Designing a minibinder against 8-oxo-dGTP diphosphatase

A tryptophan on a β-strand of 8-oxo-dGTP diphosphatase marks the site for this 93-residue minibinder. Both the structures and the effects of each substitution come from computation, not measurement.

Target sequence: MAVVRDGLVLAAYRPGDDGGWEFPGGKVEPGETDEQAAVREIREELDLEIKVGESLGPGVDISPEYRLHVYLATAVGGDPVLREHSELRWFAAAELDERDWLAPDRPFVRVLRTSL

Starting binder: LKLRIRAKRKKEKNEAIVAIFLNGRQRAMAMIKNVKDKSDEEIGREIAKKAKNVLSSVKGKEVKVTFRVERKGDKLIVYLKFSSGESVEVIVQ

Here is the predicted structure of the unmutated complex.
């Protein structure tokens, strides 16, 4: 989910050898829509309520089994809390450098750099 | 630019959570791990690094930081001064 507030987009840092910034979210569970999974994951990861908006573009394959989809969302109030990631940061469009992001997220970062 | 930083220790989790605010809005949150194994100076350096990275990103250029630490009982006070002119006092408790 690309959560937007005041012209800034929220990112979470995934540590490790292949670390980088990513959009917060997770896998769709059996019986969930993409929207339901997004609301649940953002609530679980960030303690944040969101309203899900439009897709940022076509999905990106991350493995034979999984495809990444990123949607715009707006925070319904409050500040996110740090639960599962090592860092959270709000980025302006000018601060978005796709090289600092995980490879699957980069097409969506490019969209946001021009649309924020 | 109004910089504020809040830090809170999670003693049970051996962590500290640092929140960075610019002009009254949260701009970042970061975790400092293994705080029981780190000196006051090491904790201060990590806070300084996180804040420097955020300011450098926002300003679009490298910002340098100097810091010092002071302990008063259970409170660690970190004083930060940035080459861009901002200064902030952070109380870690």
């Amino acid at each position: 989910m690309a959560v937007v507030r005041d012209g800034l987009v929220l990112a979470a840092y995934r540590p490790g050898d292949d670390g980088g910034w990513e959009f917060p979210g997770g896998k769709v569970e059996p019986g969930e829509t993409d929207e339901q999974a997004a609301v649940r994951e953002i609530r679980e990861e960030l303690d944040l309520e969101i309203k899900v908006g439009e897709s940022l573009g076509p999905g990106v394959d991350i493995s034979p089994e999984y495809r990444l989809h990123v949607y715009l969302a707006t925070a319904v109030g409050g500040d996110p809390v740090l639960r599962e990631h090592s860092e959270l940061r709000w980025f302006a469009a000018a601060e978005l450098d796709e090289r600092d992001w995980l490879a699957p997220d980069r097409p969506f970062v490019r969209v946001l750099r021009t649309s924020l | 630019l109004k910089l504020r930083i809040r830090a809170k220790r999670k003693k049970e989790k051996n962590e500290a959570i640092v929140a960075i605010f610019l002009n009254g809005r949260q701009r970042a949150m970061a975790m400092i791990k293994n705080v029981k194994d780190k000196s006051d100076e090491e904790i201060g350096r990590e806070i300084a690094k996180k804040a420097k990275n955020v300011l450098s990103s926002v300003k679009g250029k490298e910002v340098k930081v100097t810091f010092r630490v002071e302990r008063k009982g259970d409170k660690l006070i970190v004083y930060l001064k940035f080459s861009s002119g901002e200064s902030v006092e952070v109380i870690v408790q």

Initially, the binder's third strand pairs through backbone hydrogen bonds with target S86, L88 and that tryptophan, W90. Binder R25, R27 and K50 form salt bridges with target D6, E95 and E87, respectively. Each variant is built on and compared with the template, the best design so far. All substitutions are in the binder.

1. The Q26M/M29I/E41D variant is predicted to boost affinity. M26 gives up glutamine's hydrogen bonds to target R5 and P80 but still packs against D79 and P80. I29 lets go of target V81 while keeping L82 and L88, and binder I17 and M31 gain packing. With D41 making no lasting contact, a better nonpolar fit along the strand is a plausible cause. This becomes the template.

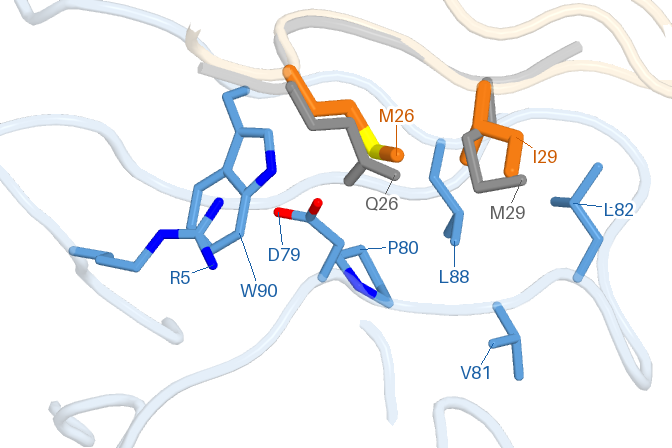
M29I and Q26M near target D79, P80, L82 and L88, with old side chains gray, new ones orange and target residues blue. Here and below, any dashes link polar atoms that lie close in one sampled model; some don't hold up in repeat predictions, and the text doesn't count them.

2. Here R27K/A30I/M31Y sharply lowers predicted binding. No reliable complex emerges, so there are no new contacts to read. In the template, R27 lies against target L8, hydrogen-bonds to the W90 backbone and pairs with E95. Lysine keeps the charge but may not reproduce that network, though either accompanying substitution could also be responsible.

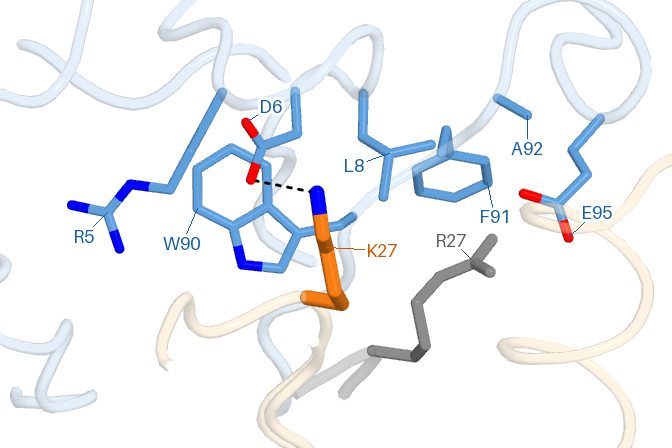
R27K with target L8, W90 and E95.

3. Variant A30L/V54T/V58I is classed as strongly affinity-lowering in the prediction. L30 rests against target E87 as alanine did, and helix positions 54 and 58 remain marginal. Binder S57 loses its hydrogen bond to target E95, perhaps because the helix shifts, but the contacts hardly explain so large a drop.

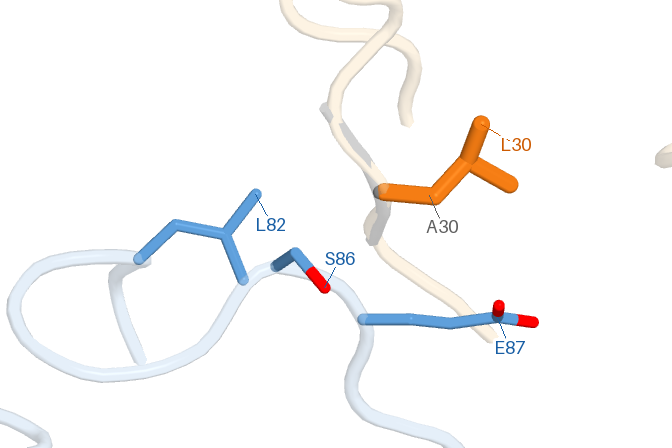
A30L beside target L82, S86 and E87.

4. The I17L/A30G/V54W variant is expected to compromise affinity. L17 loosens its hold on target L82, and G30 only grazes E87. W54 gains packing and a hydrogen bond to target E87, apparently without compensating. Glycine also tends to destabilize a strand.

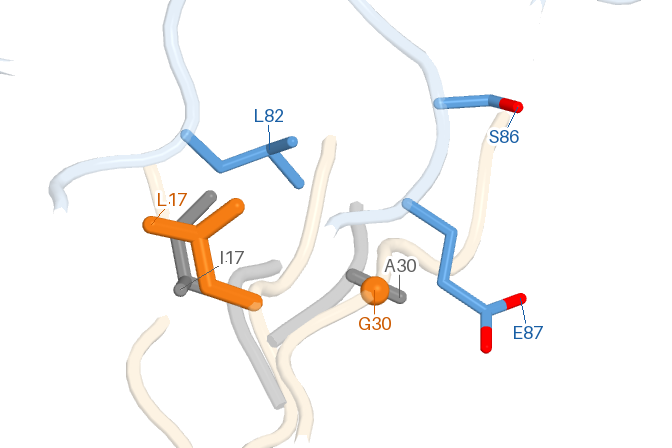
A30G and I17L near target L82, S86 and E87.

5. Here R27L/A28L/N53Q lowers modelled binding. L27 retains backbone pairing with target W90 but loses arginine's other interactions, including the E95 salt bridge, which leucine cannot form. L28, although larger than alanine, no longer packs against target R89, while Q53 stays peripheral. Either strand substitution could contribute.

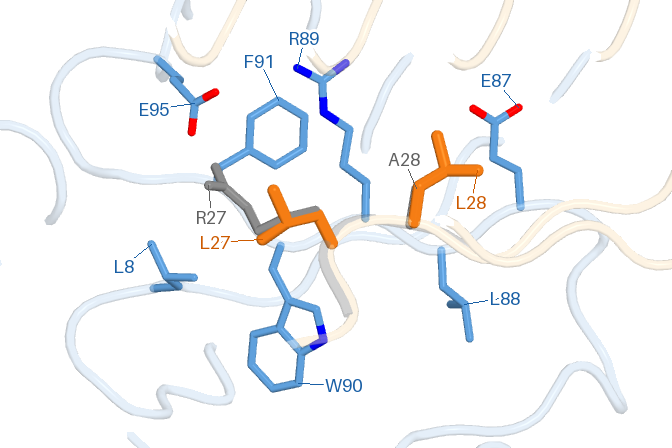
R27L and A28L with target L8, R89, W90 and E95.

6. Variant M26V/A30S/S57A comes out as strongly affinity-lowering in the model. The shorter V26 keeps target D79 but loses P80, and A57 has no hydroxyl to offer E95. S30 still meets target E87, while binder I17 leaves L82. Several modest losses may add up.

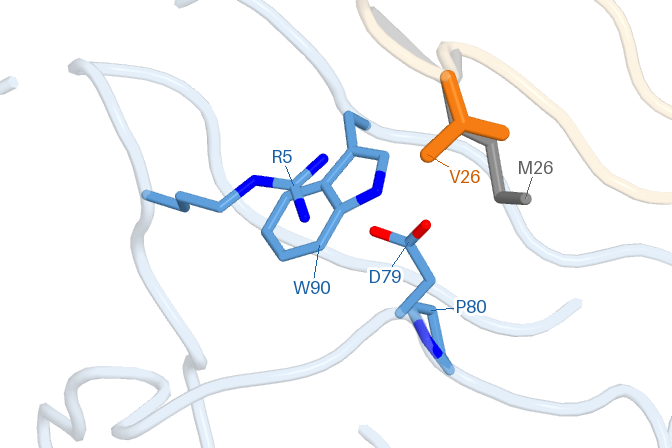
M26V beside target D79 and P80.

7. The R25K/I29M/N53S variant is predicted to weaken affinity. K25 touches target D6 without arginine's salt bridge, and M29 recovers V81 at the expense of packing against L88. S53 adds hydrogen bonding to target R89, which seems insufficient to offset these losses.

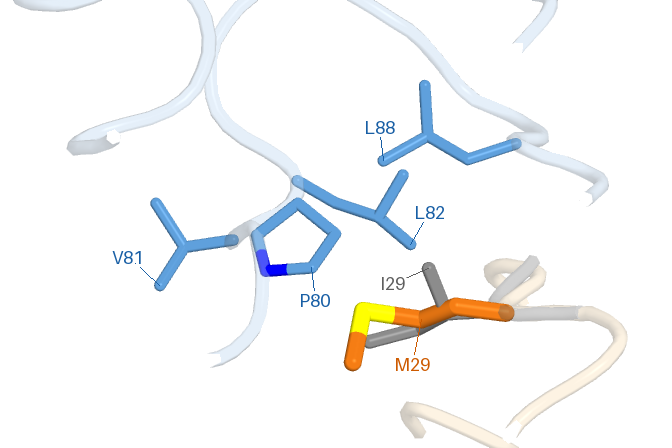
I29M among target V81, L82 and L88.

8. Here R27W/K33Q/S57N greatly reduces computed binding. The model cannot place the binder with confidence. Both of the template's polar links to target E95, from R27 and S57, are altered, and tryptophan cannot make a salt bridge. That seems a likelier cause than replacing K33, which only brushed target S86.

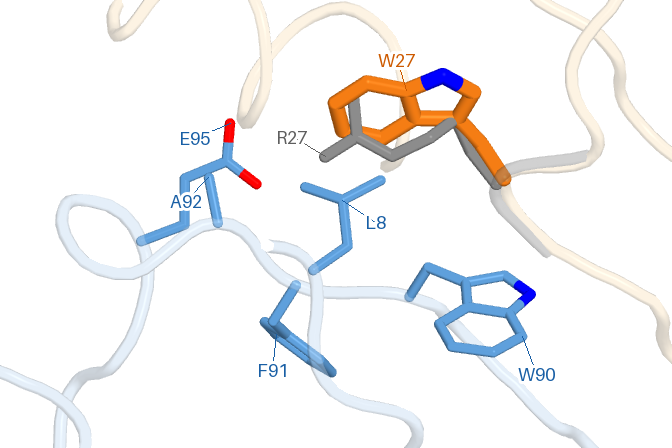
R27W near target L8, W90 and E95.

9. Variant A30H/S57Y/V58N is forecast to be strongly affinity-lowering. Y57 trades serine's hydrogen bond to target E95 for packing against R89, F91 and E95 and a hydrogen bond to D100. N58 stays marginal, H30 scarcely meets target E87, and binder M26 loses P80. The bulkier residues may gain contacts by displacing the strand.

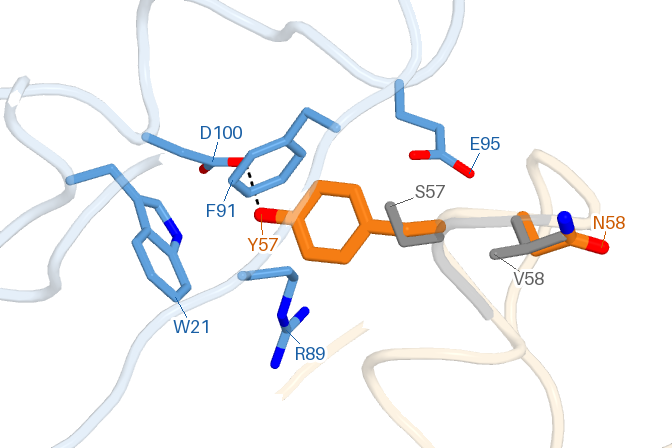
S57Y and V58N near target R89, F91, E95 and D100.

10. The R25N/M26E/R27N variant severely compromises predicted affinity. The salt bridges to target D6 and E95 disappear, as does packing against L8, although N27 hydrogen-bonds to R89 and W90. E26 only skims target D79 and P80. Removing two positive charges and adding a negative one probably suits these acidic neighbors poorly.

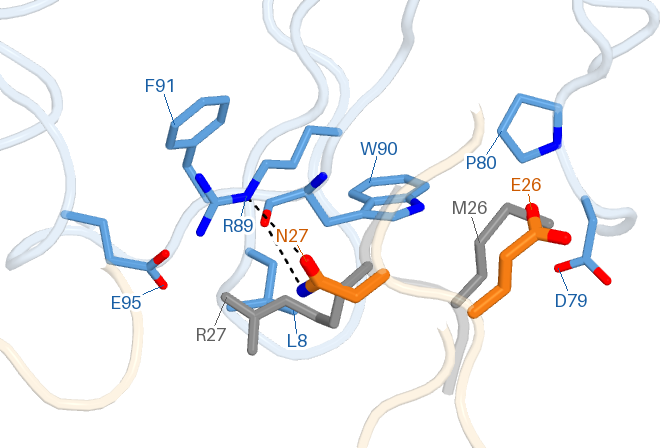
R27N and M26E with target D79, P80, R89, W90 and E95.

11. Here R25H/R27L/S57E is expected to lower binding steeply. No dependable binding mode is found. Both arginines that paired with target D6 and E95 are gone, and a carboxylate replaces the serine that bonded to E95. Repulsion is plausible, though without a structure it remains conjecture.

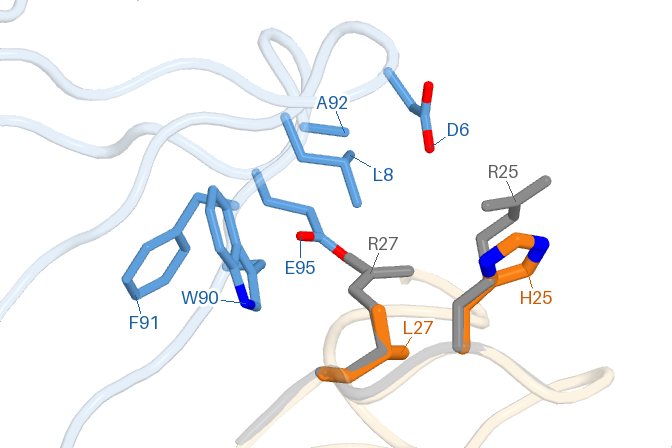
R27L and R25H near target D6, W90 and E95.

12. Variant F21Y/M31V/V58A is affinity-lowering by prediction. V31 keeps its contacts with target S86 and picks up L82, while binder I17 loses L82. Y21 stays on the fringe of target D79, and A58 adds a backbone hydrogen bond to E95. The loss at I17 may matter, but the contacts give no clear explanation.

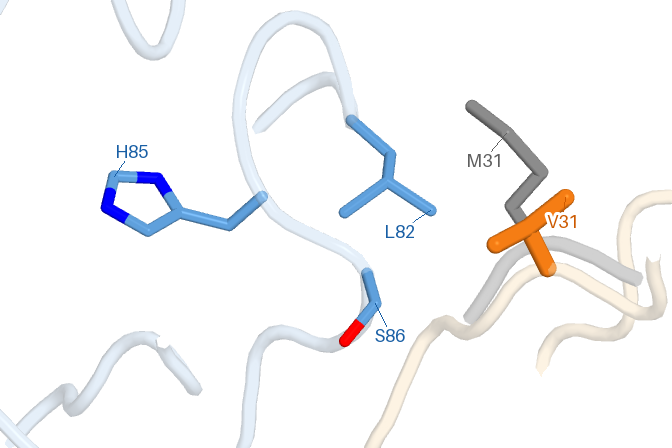
M31V beside target L82 and S86.

13. The I5M/F21Y/K61R variant boosts predicted affinity. Positions 5 and 61 have no persistent target contact before or after, and Y21 grazes target D79 as phenylalanine did. The contacts do not explain the gain, which might arise within the binder's own fold. This becomes the template, and it suggests that F21Y was not the liability in variant 12.

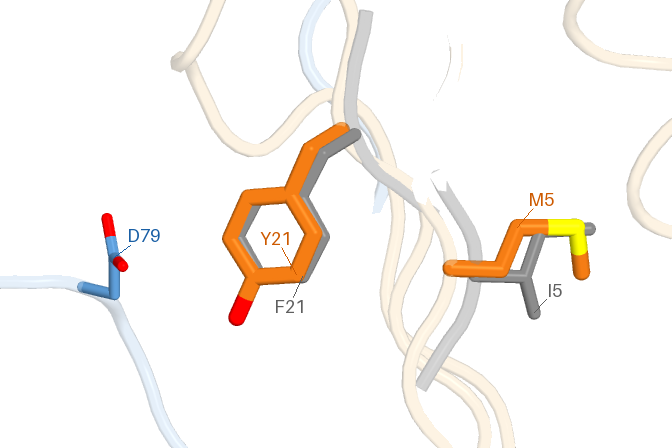
F21Y and I5M, shown with target D79.

14. Here A28W/I29M/V58E sharply lowers modelled binding. W28 keeps target R89 and adds packing and a hydrogen bond to E87, but M29 again exchanges L88 packing for V81. E58 brings a negative charge close to target E95. Repulsion there, together with the altered fit at 29, may outweigh the new contacts.

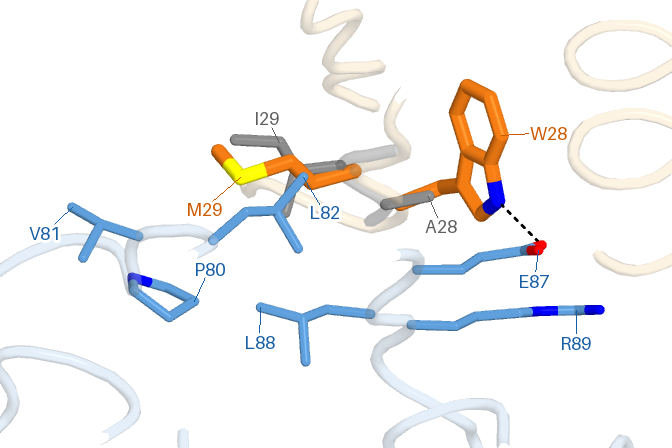
I29M and A28W with target V81, L82, E87, L88 and R89.

15. Variant R27M/N53W/V54E is computed to be strongly affinity-lowering. M27 preserves packing against target L8 and backbone pairing with W90, but none of arginine's polar side-chain interactions. W53 settles against target R89 and F91, and E54 forms a salt bridge with R89, while binder M26 loses P80. Nonpolar packing at 27 appears insufficient, even with these additions from the helix.

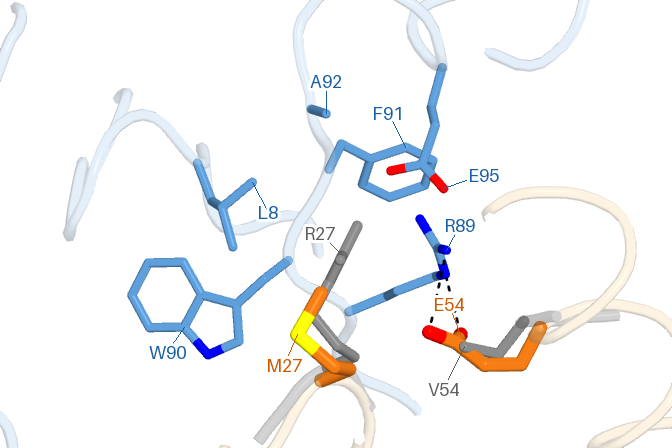
R27M and V54E near target L8, R89, W90 and E95.

16. The R27L/A28E/V54A variant is expected to compromise affinity heavily. The binder's placement becomes too uncertain to assign contacts. R27L still allowed a complex in variant 5, so losing arginine's network is probably only part of the cause. Glutamate at 28, where alanine packed against target R89, may sit badly near E87.

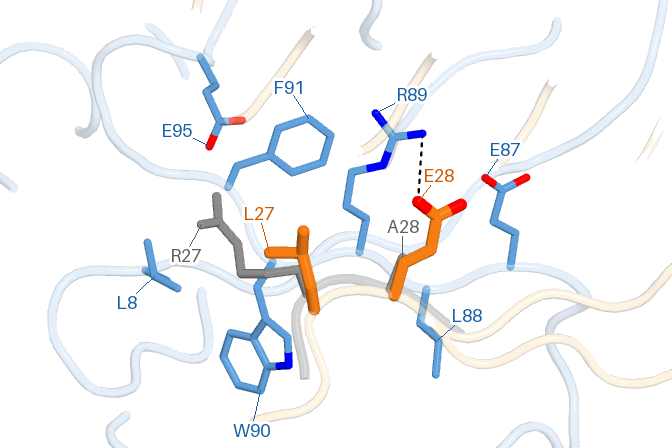
R27L and A28E with target E87, R89, W90 and E95.

17. Here I17L/I29A/A30E greatly lowers predicted binding. L17 holds on to target L82 this time, but the small A29 no longer packs against L88. E30 puts a carboxylate against target E87, and binder M31 loses its packing on S86. An underfilled hydrophobic patch and charge repulsion are both likely contributors.

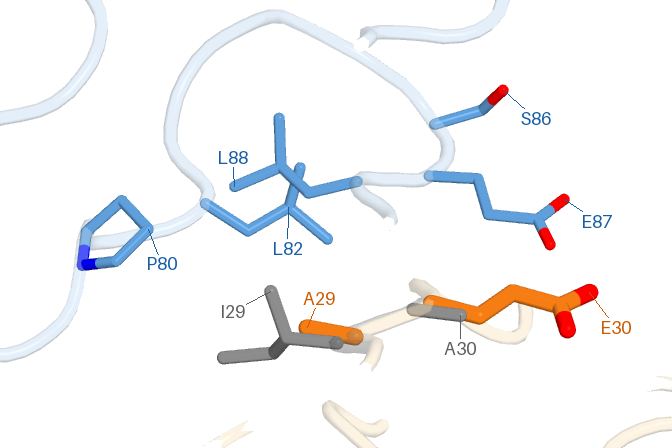
I29A and A30E beside target L82, E87 and L88.

The best design overall is variant 13, which carries I5M/F21Y/Q26M/M29I/E41D/K61R. It is predicted to bind far better than the starting design, with a confidently modelled interface.

Final binder: LKLRMRAKRKKEKNEAIVAIYLNGRMRAIAMIKNVKDKSDDEIGREIAKKAKNVLSSVKGREVKVTFRVERKGDKLIVYLKFSSGESVEVIVQ

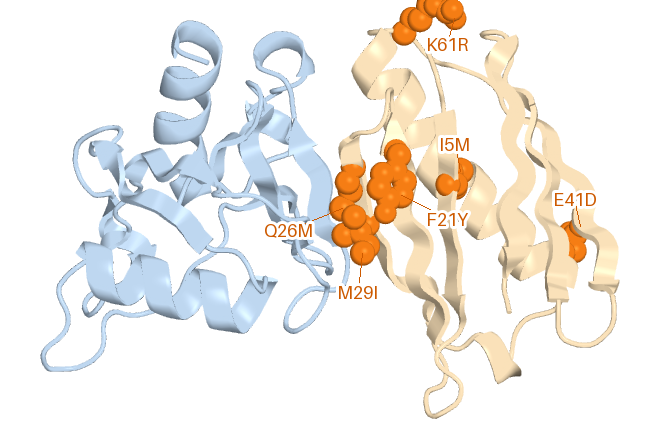
The final complex, with the target pale blue, the binder pale orange and side chains that differ from the start as orange spheres.

Because substitutions always came in groups, individual preferences are inferences. The predictions favor a binder strand paired with target S86, L88 and W90, with arginine at 27 to combine L8 packing, W90 backbone hydrogen bonding and the E95 salt bridge. Every variant replacing R27 fares worse. Target D6 is best served by arginine at 25, E87 by lysine at 50 (never varied), and E95 additionally by the small hydroxyl side chain of S57.

For packing, the predictions favor methionine at 26 against target D79 and P80, isoleucine at 29 across L82 and L88, isoleucine at 17 against L82, and methionine at 31 against S86. Alanine is preferred at 28 and 30, facing target R89 and E87. They argue against acidic residues near target D79, E87 and E95, against shrinking position 29, and against giving up strand contacts for bulky aromatics on the helix, whose added contacts never come with a predicted gain.